Scientist: One tryptophan stands out in the target's binding site, a large aromatic side chain beside a helix lined with leucine and valine. The target is a contact-dependent growth inhibition system immunity protein from Streptomycetaceae, and the binder is a nanobody.
Target sequence: MTPVPPVNRGRSPEELERDAWPDPPADATRLVTTVHALRRRPIGTLTVEDLRRLLGQQVGVPFVLPLALEILRRNPMAEGDLYEGDLLAAVLALPPEVWHASPHLAREARAVLAALPAPPPGRPPAVGAVGQRGLSSSRGPR
Starting nanobody: QVQLQESGGGLVQPGGSLRLSCAASGTIFRLNGMGWYRQAPGKERELVASINGGGDLDYAESVEGRFTISRDNVKNTLYLQMNSLKPEDTAMYYCRDLYRNSWGQGTQVTVSS

Colleague: Numbering runs straight along each chain, not by an antibody scheme. Structures and outcomes here all come from a model's computation; no assay has tested them, so real binding is unknown. That tryptophan is the target's Trp21. In the starting model, the binder's Tyr99 packs on it and on the target's Val32 and Val35.

Scientist: The first design puts leucine in place of Asn32, in the first binding loop (CDR1). Asn32 hydrogen-bonds to the backbone of the target's Gln58 and packs on its Val59. What happens?

Colleague: The design is more likely to bind, by the model, and becomes the incumbent. Leu32 packs on the target's Trp21, Gln58 and Val59. Probably a nonpolar side chain suits Trp21 and Val59 better than a polar one, even at the cost of a hydrogen bond.

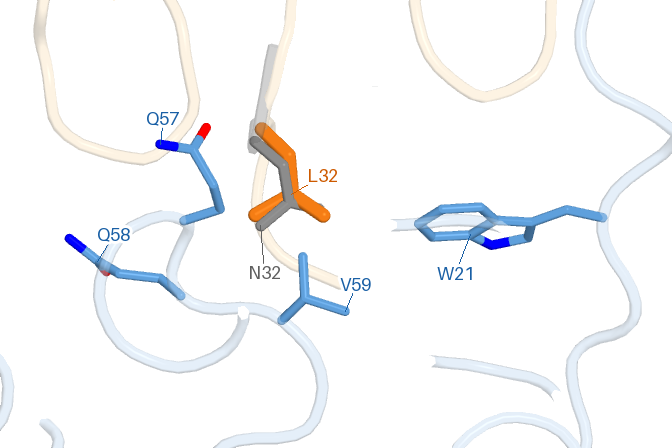
Leucine (orange) in place of Asn32 (gray), with target residues Trp21, Gln57, Gln58 and Val59 in blue. In every panel, a dashed line is a polar contact in that particular model; the text follows the consensus of the predictions, so the two can differ.

Scientist: Next, phenylalanine in place of Leu98, in the third loop (CDR3). Leu98 only grazes the target's Pro25 and Val32.

Colleague: This one is predicted to bind far worse, so the incumbent stays. Phe98 still just grazes Val32. Elsewhere, the binder's Arg30 loses its hydrogen bond to the target's Gln58, and Leu32 loses Trp21. The larger ring may disturb its neighbors, but these contacts don't fully explain so big a drop.

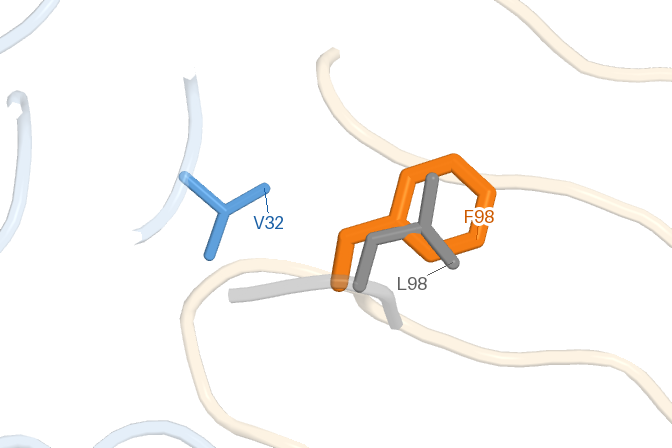
Phenylalanine in place of Leu98, near the target's Val32.

Scientist: Three substitutions now: methionine in place of Arg30, serine in place of Leu98 and lysine in place of Tyr99. Arg30 hydrogen-bonds to the target's Gln58 and forms a salt bridge with its Glu97. Tyr99 packs on Trp21, Val32 and Val35, hydrogen-bonds to Gln57, and uses its backbone to hydrogen-bond to His36.

Colleague: By the model, binding is much less likely, and the incumbent holds. The binder has no reliable predicted placement, so new contacts can't be read. A charged lysine probably sits poorly against Trp21 and the valines, though the three changes can't be separated.

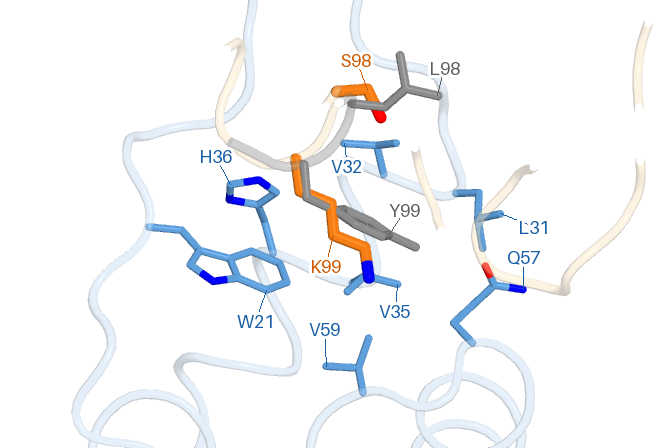
Lysine in place of Tyr99 and serine in place of Leu98, laid onto the earlier design's pose, with target residues including Trp21, Val32, Val35 and His36.

Scientist: What about aspartate in place of Gly53, lysine in place of Arg96 and histidine in place of Tyr99? Gly53, in the second loop (CDR2), makes a backbone hydrogen bond to the target's Gln57. Arg96 forms a salt bridge with its Asp27, and Tyr99 has the contacts just described.

Colleague: Again the design is predicted to bind far worse and is dropped. The model can't settle on a docked arrangement. Lysine keeps Arg96's positive charge, so lost charge is no explanation there. Histidine is more polar than tyrosine, which may suit the nonpolar patch less, but no single change can be blamed.

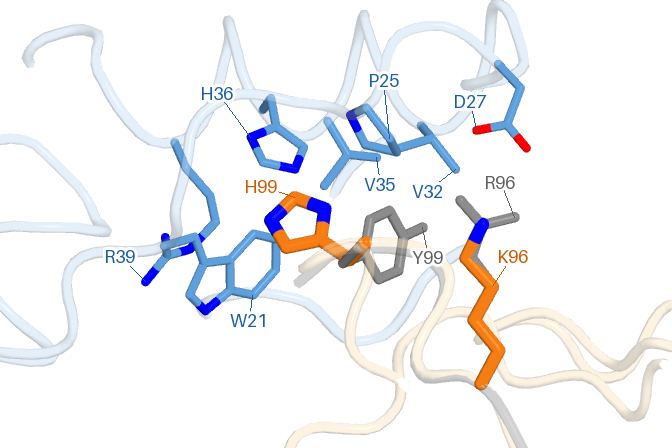
Histidine in place of Tyr99 and lysine in place of Arg96, laid onto the earlier design's pose, with target residues including Trp21, Asp27, Val32 and Val35.

Scientist: A single substitution: aspartate in place of Asn52, in CDR2. Asn52 packs on the target's Leu31 and Gln57.

Colleague: Predicted binding is about the same, and the incumbent stays. Asp52 keeps both contacts and adds a hydrogen bond to Gln57. The two side chains are close in size and both polar, which probably explains the small effect.

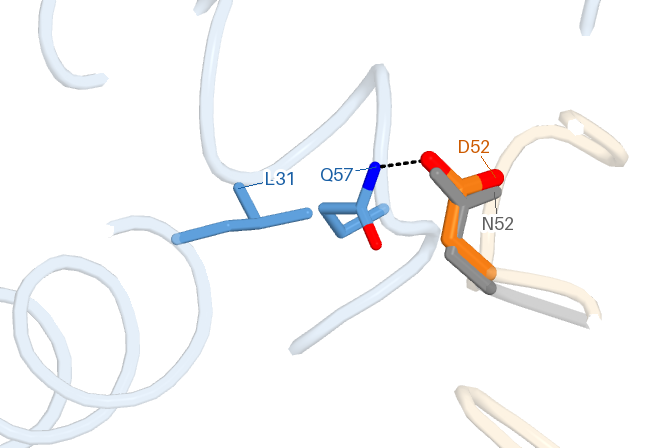
Aspartate in place of Asn52, with the target's Leu31 and Gln57.

Scientist: Then histidine in place of Phe29, serine in place of Gly53 and threonine in place of Tyr99. Phe29 has no steady target contact; Gly53 and Tyr99 touch what they did before.

Colleague: Much less likely to bind, says the model, so nothing carries forward. The predicted complex is too uncertain to give contacts. Threonine has no aromatic ring to cover Trp21 and the valines, a plausible cause, but the other two changes cloud it.

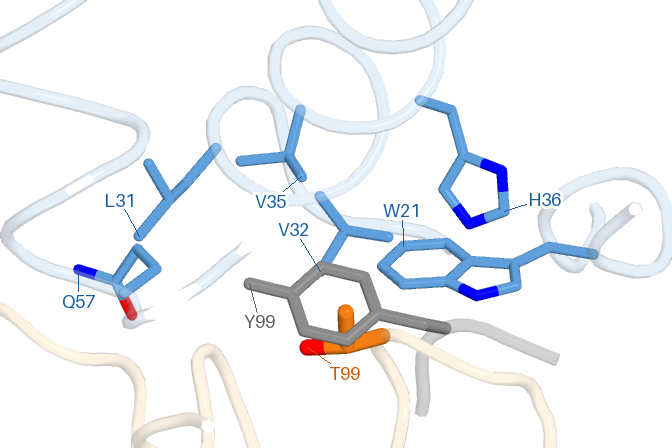
Threonine in place of Tyr99, with target residues including Trp21, Val32, Val35 and His36.

Scientist: The next design has phenylalanine in place of Gly33, aspartate in place of Asn52 and phenylalanine in place of Leu98. Gly33 has no steady target contact, Asn52 packs on Leu31 and Gln57, and Leu98 grazes Pro25 and Val32.

Colleague: It is predicted to bind better, and all three substitutions enter the new incumbent. Phe33 packs on the target's Leu31 and Val32, Asp52 packs on and hydrogen-bonds to Gln57, and Phe98 still only grazes Val32. Alone, the change at 52 was neutral and the one at 98 harmful, so Phe33's nonpolar contact is the likeliest source of the gain. It hasn't been tested by itself.

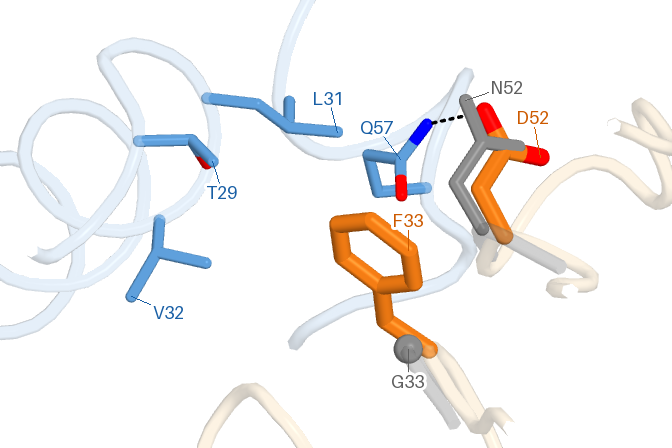
Aspartate in place of Asn52 and phenylalanine in place of Gly33, with the target's Thr29, Leu31, Val32 and Gln57.

Scientist: Now proline in place of Leu32, leucine in place of Phe33 and serine in place of Tyr99. In this incumbent Leu32 packs on Gln58, Phe33 on Leu31 and Val32, and Tyr99 is unchanged.

Colleague: The model expects far worse binding, and the incumbent survives. No dependable pose emerges. Serine is small and polar, so it probably can't fill Tyr99's role, yet proline and leucine may contribute too.

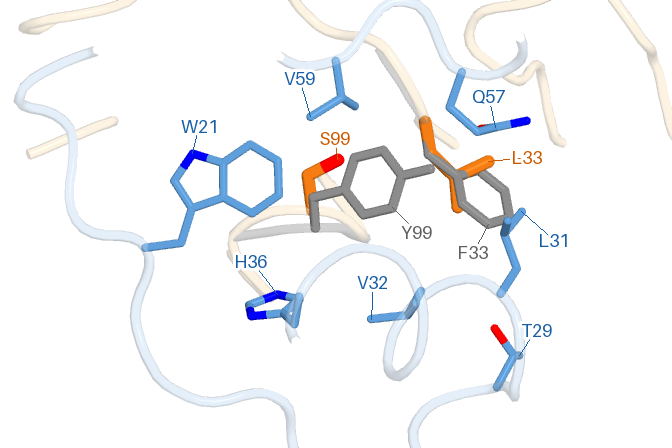
Serine in place of Tyr99 and leucine in place of Phe33, laid onto the earlier design's pose, with target residues including Trp21, Leu31, Val32 and Gln57.

Scientist: Serine in place of Gly53, arginine in place of Gly54 and tyrosine in place of Phe98? Gly53 makes backbone hydrogen bonds to the target's Gln57 and Gln58, Gly54 pairs backbone to backbone with its Gly56, and Phe98 grazes Val32.

Colleague: That design is much less likely to bind, by the model, and is set aside. Its docking is unresolved. Arginine is far bulkier than glycine and may not fit so close to the target, but the test doesn't isolate it.

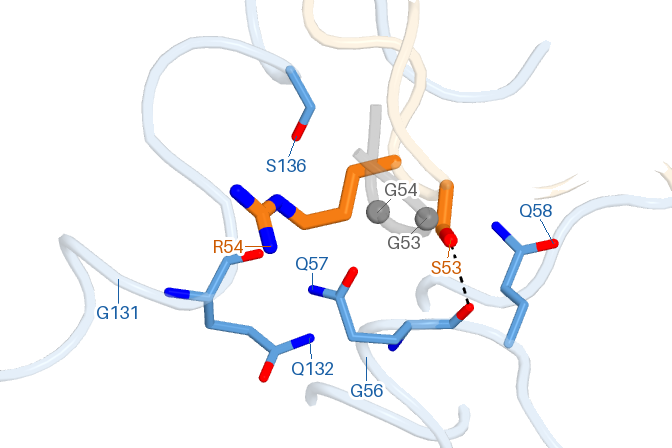
Serine in place of Gly53 and arginine in place of Gly54, with target residues including Gly56, Gln57 and Gln58.

Scientist: Next come leucine in place of Phe33, aspartate in place of Gly54 and asparagine in place of Arg100. Phe33 packs on Leu31 and Val32, Gly54 pairs with Gly56, and Arg100 forms a salt bridge with the target's Asp19 and packs on Trp21.

Colleague: Predicted binding falls sharply, so the incumbent remains. The model offers no trustworthy interface. Asparagine has no charge to pair with Asp19, which may matter, but the drop belongs to all three changes together.

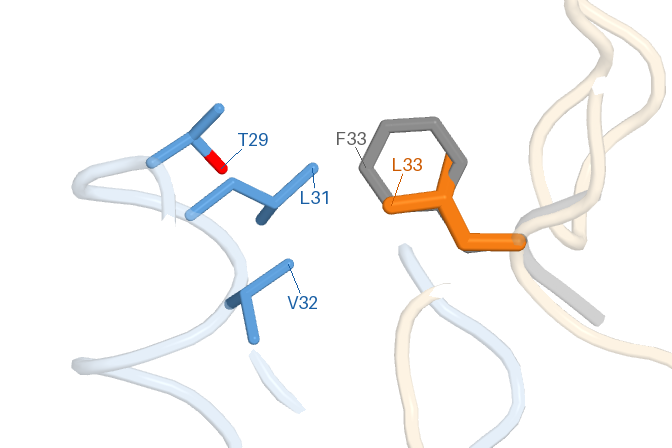
Leucine in place of Phe33, laid onto the earlier design's pose, with the target's Thr29, Leu31 and Val32.

Scientist: And aspartate in place of Leu32, alanine in place of Gly53 and serine in place of Gly54? Leu32 packs on Gln58, while the two glycines make their backbone hydrogen bonds to Gln57, Gln58 and Gly56.

Colleague: The design is predicted to bind far worse and goes no further. Its position on the target is left undetermined. A charged aspartate probably suits the nonpolar surroundings of position 32 poorly; the share due to the glycine changes is unknown.

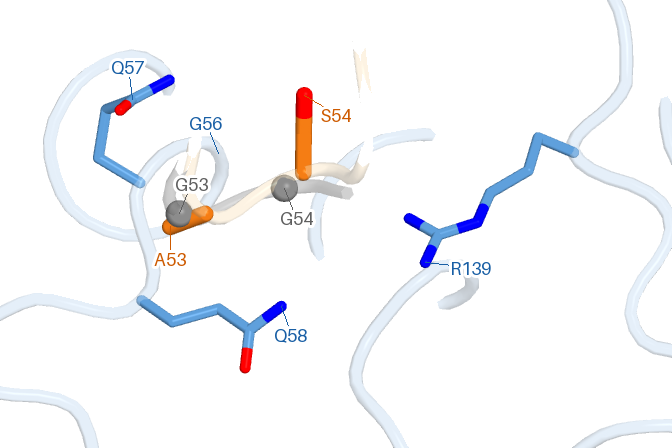
Alanine in place of Gly53 and serine in place of Gly54, with target residues including Gly56, Gln57 and Gln58.

Scientist: Asparagine in place of Asp52, tyrosine in place of Phe98 and leucine in place of Tyr99. Asp52 packs on and hydrogen-bonds to Gln57, Phe98 grazes Val32, and Tyr99 keeps its broad contacts.

Colleague: By the model, this is much less likely to bind; the incumbent stands. The pose shifts. Leu99 keeps Trp21 and the backbone hydrogen bond to His36 but loses Val32, Val35 and Gln57. Asn52 barely reaches Leu31 and Gln57, and Tyr98 grazes Pro25. Leucine, smaller and without a ring, probably covers less of the patch, though it isn't tested alone.

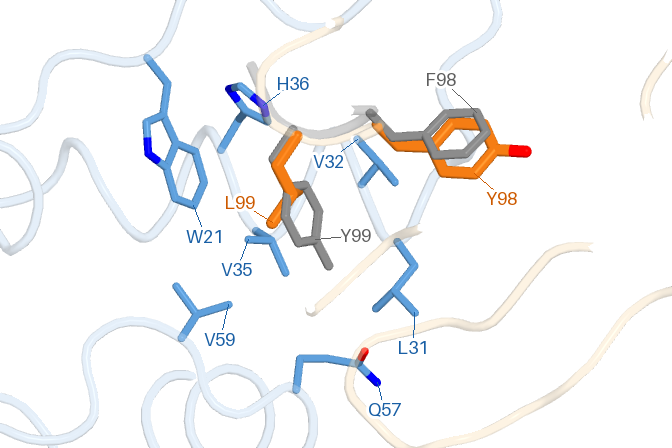
Leucine in place of Tyr99 and tyrosine in place of Phe98, with target residues including Trp21, Val32, Val35 and Gln57.

Scientist: Glycine in place of Phe29, tyrosine in place of Leu32 and phenylalanine in place of Tyr99. Phe29 has no steady contact, Leu32 packs on Gln58, and Tyr99 is as before.

Colleague: The design is predicted to bind better and becomes the incumbent with all three substitutions. Tyr32 packs on the target's Trp21, Gln58 and Val59. Phe99 packs on Trp21, Val32, Val35, Gln57 and Val59 and keeps the backbone hydrogen bond to His36. Lost are Tyr99's hydrogen bond to Gln57, Gly53's to Gln58 and Arg100's salt bridge with Asp19. Wider aromatic contact probably outweighs those losses, but the credit is shared.

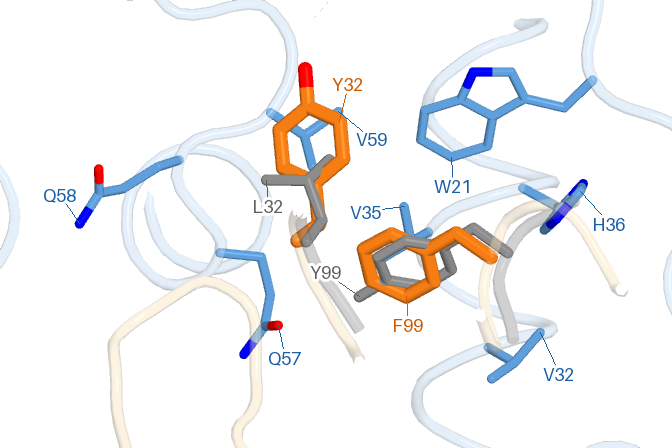
Phenylalanine in place of Tyr99 and tyrosine in place of Leu32, with target residues including Trp21, Val32, Val35, Gln58 and Val59.

Scientist: Lysine in place of Phe33, asparagine in place of Asp52 and tyrosine in place of Asn101. Phe33 packs on Leu31 and Val32, Asp52 engages Gln57, and Asn101 packs on the target's Pro25.

Colleague: Far worse binding is predicted, and the incumbent stays. Tyr101 gains contacts with Pro22, Asp23, Pro24, Pro25 and Val32, while Asn52 still packs on Gln57. Lys33, however, barely touches Leu31. A charged side chain likely suits that nonpolar spot poorly, and the extra contacts at 101 don't rescue the design.

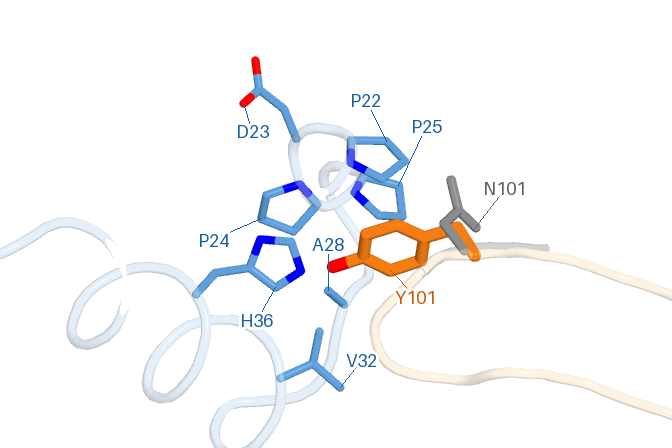
Tyrosine in place of Asn101, with target residues including Pro22, Asp23, Pro24, Pro25 and Val32.

Scientist: Glutamate in place of Ile28, methionine in place of Tyr32 and tyrosine in place of Gly53. Ile28 grazes the target's Asp19, Tyr32 packs on Trp21, Gln58 and Val59, and Gly53 hydrogen-bonds through its backbone to Gln57.

Colleague: The model makes this design much less likely to bind, so it is rejected. Glu28 sits close to Asp19, and two negative charges probably repel. Met32 keeps Trp21 and Val59 but loses Gln58. Tyr53 packs on Gln57 and Gln58 without the backbone hydrogen bond, and Gly54 loses its pairing with Gly56. The damage can't be divided among them.

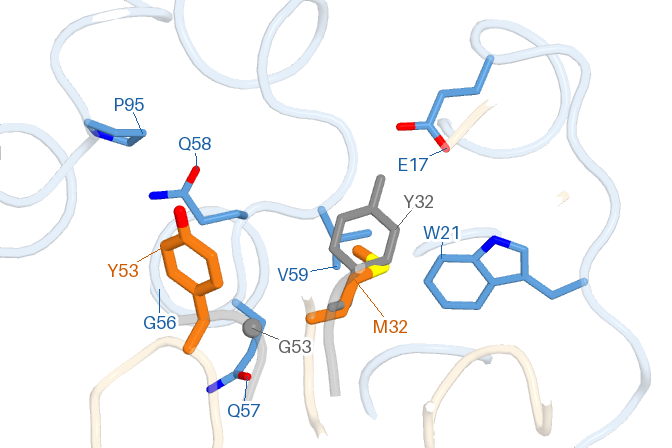
Methionine in place of Tyr32 and tyrosine in place of Gly53, with target residues including Trp21, Gly56, Gln57, Gln58 and Val59.

Scientist: Leucine in place of Ile28, valine in place of Arg30 and arginine in place of Phe99. Ile28 grazes Asp19, Arg30 now only grazes Gln58, and Phe99 has the broad packing you describe.

Colleague: It is predicted to bind far worse, leaving the incumbent in place. No firm pose is found. Arginine's charge is probably a poor match for Trp21 and the valines, but the other substitutions are not ruled out.

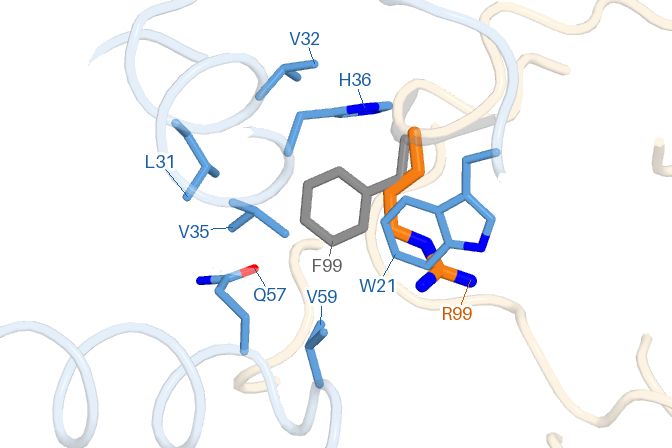
Arginine in place of Phe99, laid onto the earlier design's pose, with target residues including Trp21, Val32, Val35 and Val59.

Scientist: Serine in place of Asp56, tyrosine in place of Leu57 and proline in place of Arg96. The first two have no steady target contact, and Arg96 only grazes Pro25.

Colleague: Much less likely to bind, by the model; the incumbent is kept. The binder takes a different pose, and none of the three new residues holds a steady contact. The old contacts were so slight that they don't explain the size of the drop.

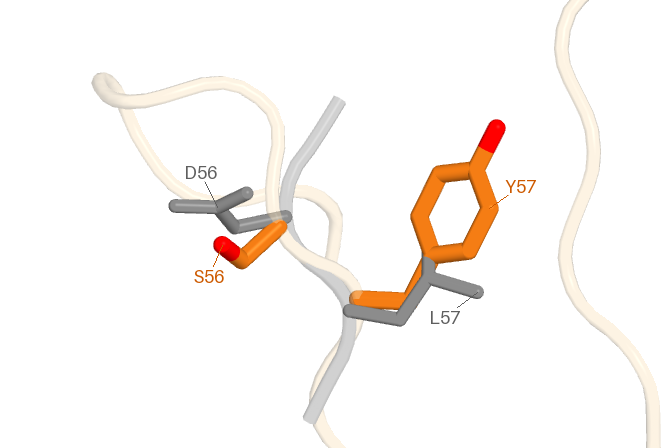
Serine in place of Asp56 and tyrosine in place of Leu57, with the old binder laid onto the new pose and no target residue close enough to be drawn.

Scientist: Serine in place of Asn101, on its own. Asn101 packs on Pro25.

Colleague: Predicted binding is essentially unchanged, so the incumbent isn't replaced. Ser101 lightly touches Pro22, Asp23, Pro24 and Pro25. Both side chains are small and polar, which may be why the swap matters little.

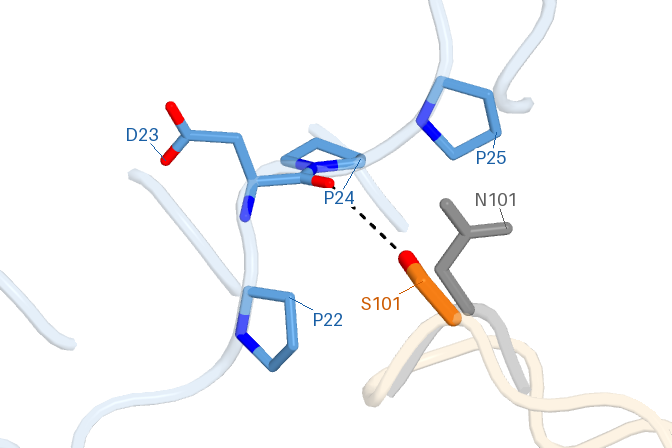
Serine in place of Asn101, with the target's Pro22, Asp23, Pro24 and Pro25.

Scientist: Which design finishes as the overall best?

Colleague: The one that brings in Gly29, Tyr32 and Phe99, on top of Phe33, Asp52 and Phe98. It is predicted to bind far better than the starting nanobody, with a confident modelled interface.
Final nanobody: QVQLQESGGGLVQPGGSLRLSCAASGTIGRLYFMGWYRQAPGKERELVASIDGGGDLDYAESVEGRFTISRDNVKNTLYLQMNSLKPEDTAMYYCRDFFRNSWGQGTQVTVSS

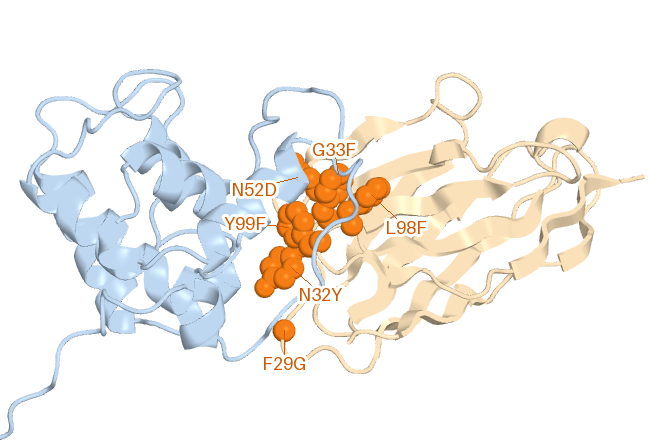
The whole final complex, target pale blue and binder pale orange, with side chains that differ from the start as orange spheres.

Scientist: So what does this target want from a binder?

Colleague: The predictions favor an aromatic, largely nonpolar face. Position 99 carries the center, against the target's Trp21, Val32 and Val35. Phenylalanine and tyrosine appear there in the successful designs, while every design with a charged, small polar, histidine or leucine replacement falls sharply, always alongside other changes.

Position 32 favors leucine or, in combination, tyrosine, near Trp21 and Val59. Designs with proline, aspartate or methionine there do badly, again in company. Position 33 seems to want phenylalanine against Leu31 and Val32; leucine and lysine appear only in failing combinations.

Glycines 53 and 54 meet Gln57 and Gly56 through their backbones, and every design that replaces either fares far worse, so keeping both is the cautious choice. Position 52 accepts asparagine or aspartate when tested alone, and 101 accepts asparagine or serine. Position 98 depends on context: phenylalanine hurts alone but sits in the best design.

Avoid negative charge near Asp19, and charged side chains against the nonpolar patch. Don't count on polar bonds alone: the best design gives up Arg100's salt bridge and Tyr99's hydrogen bond to Gln57, yet is still predicted to bind better.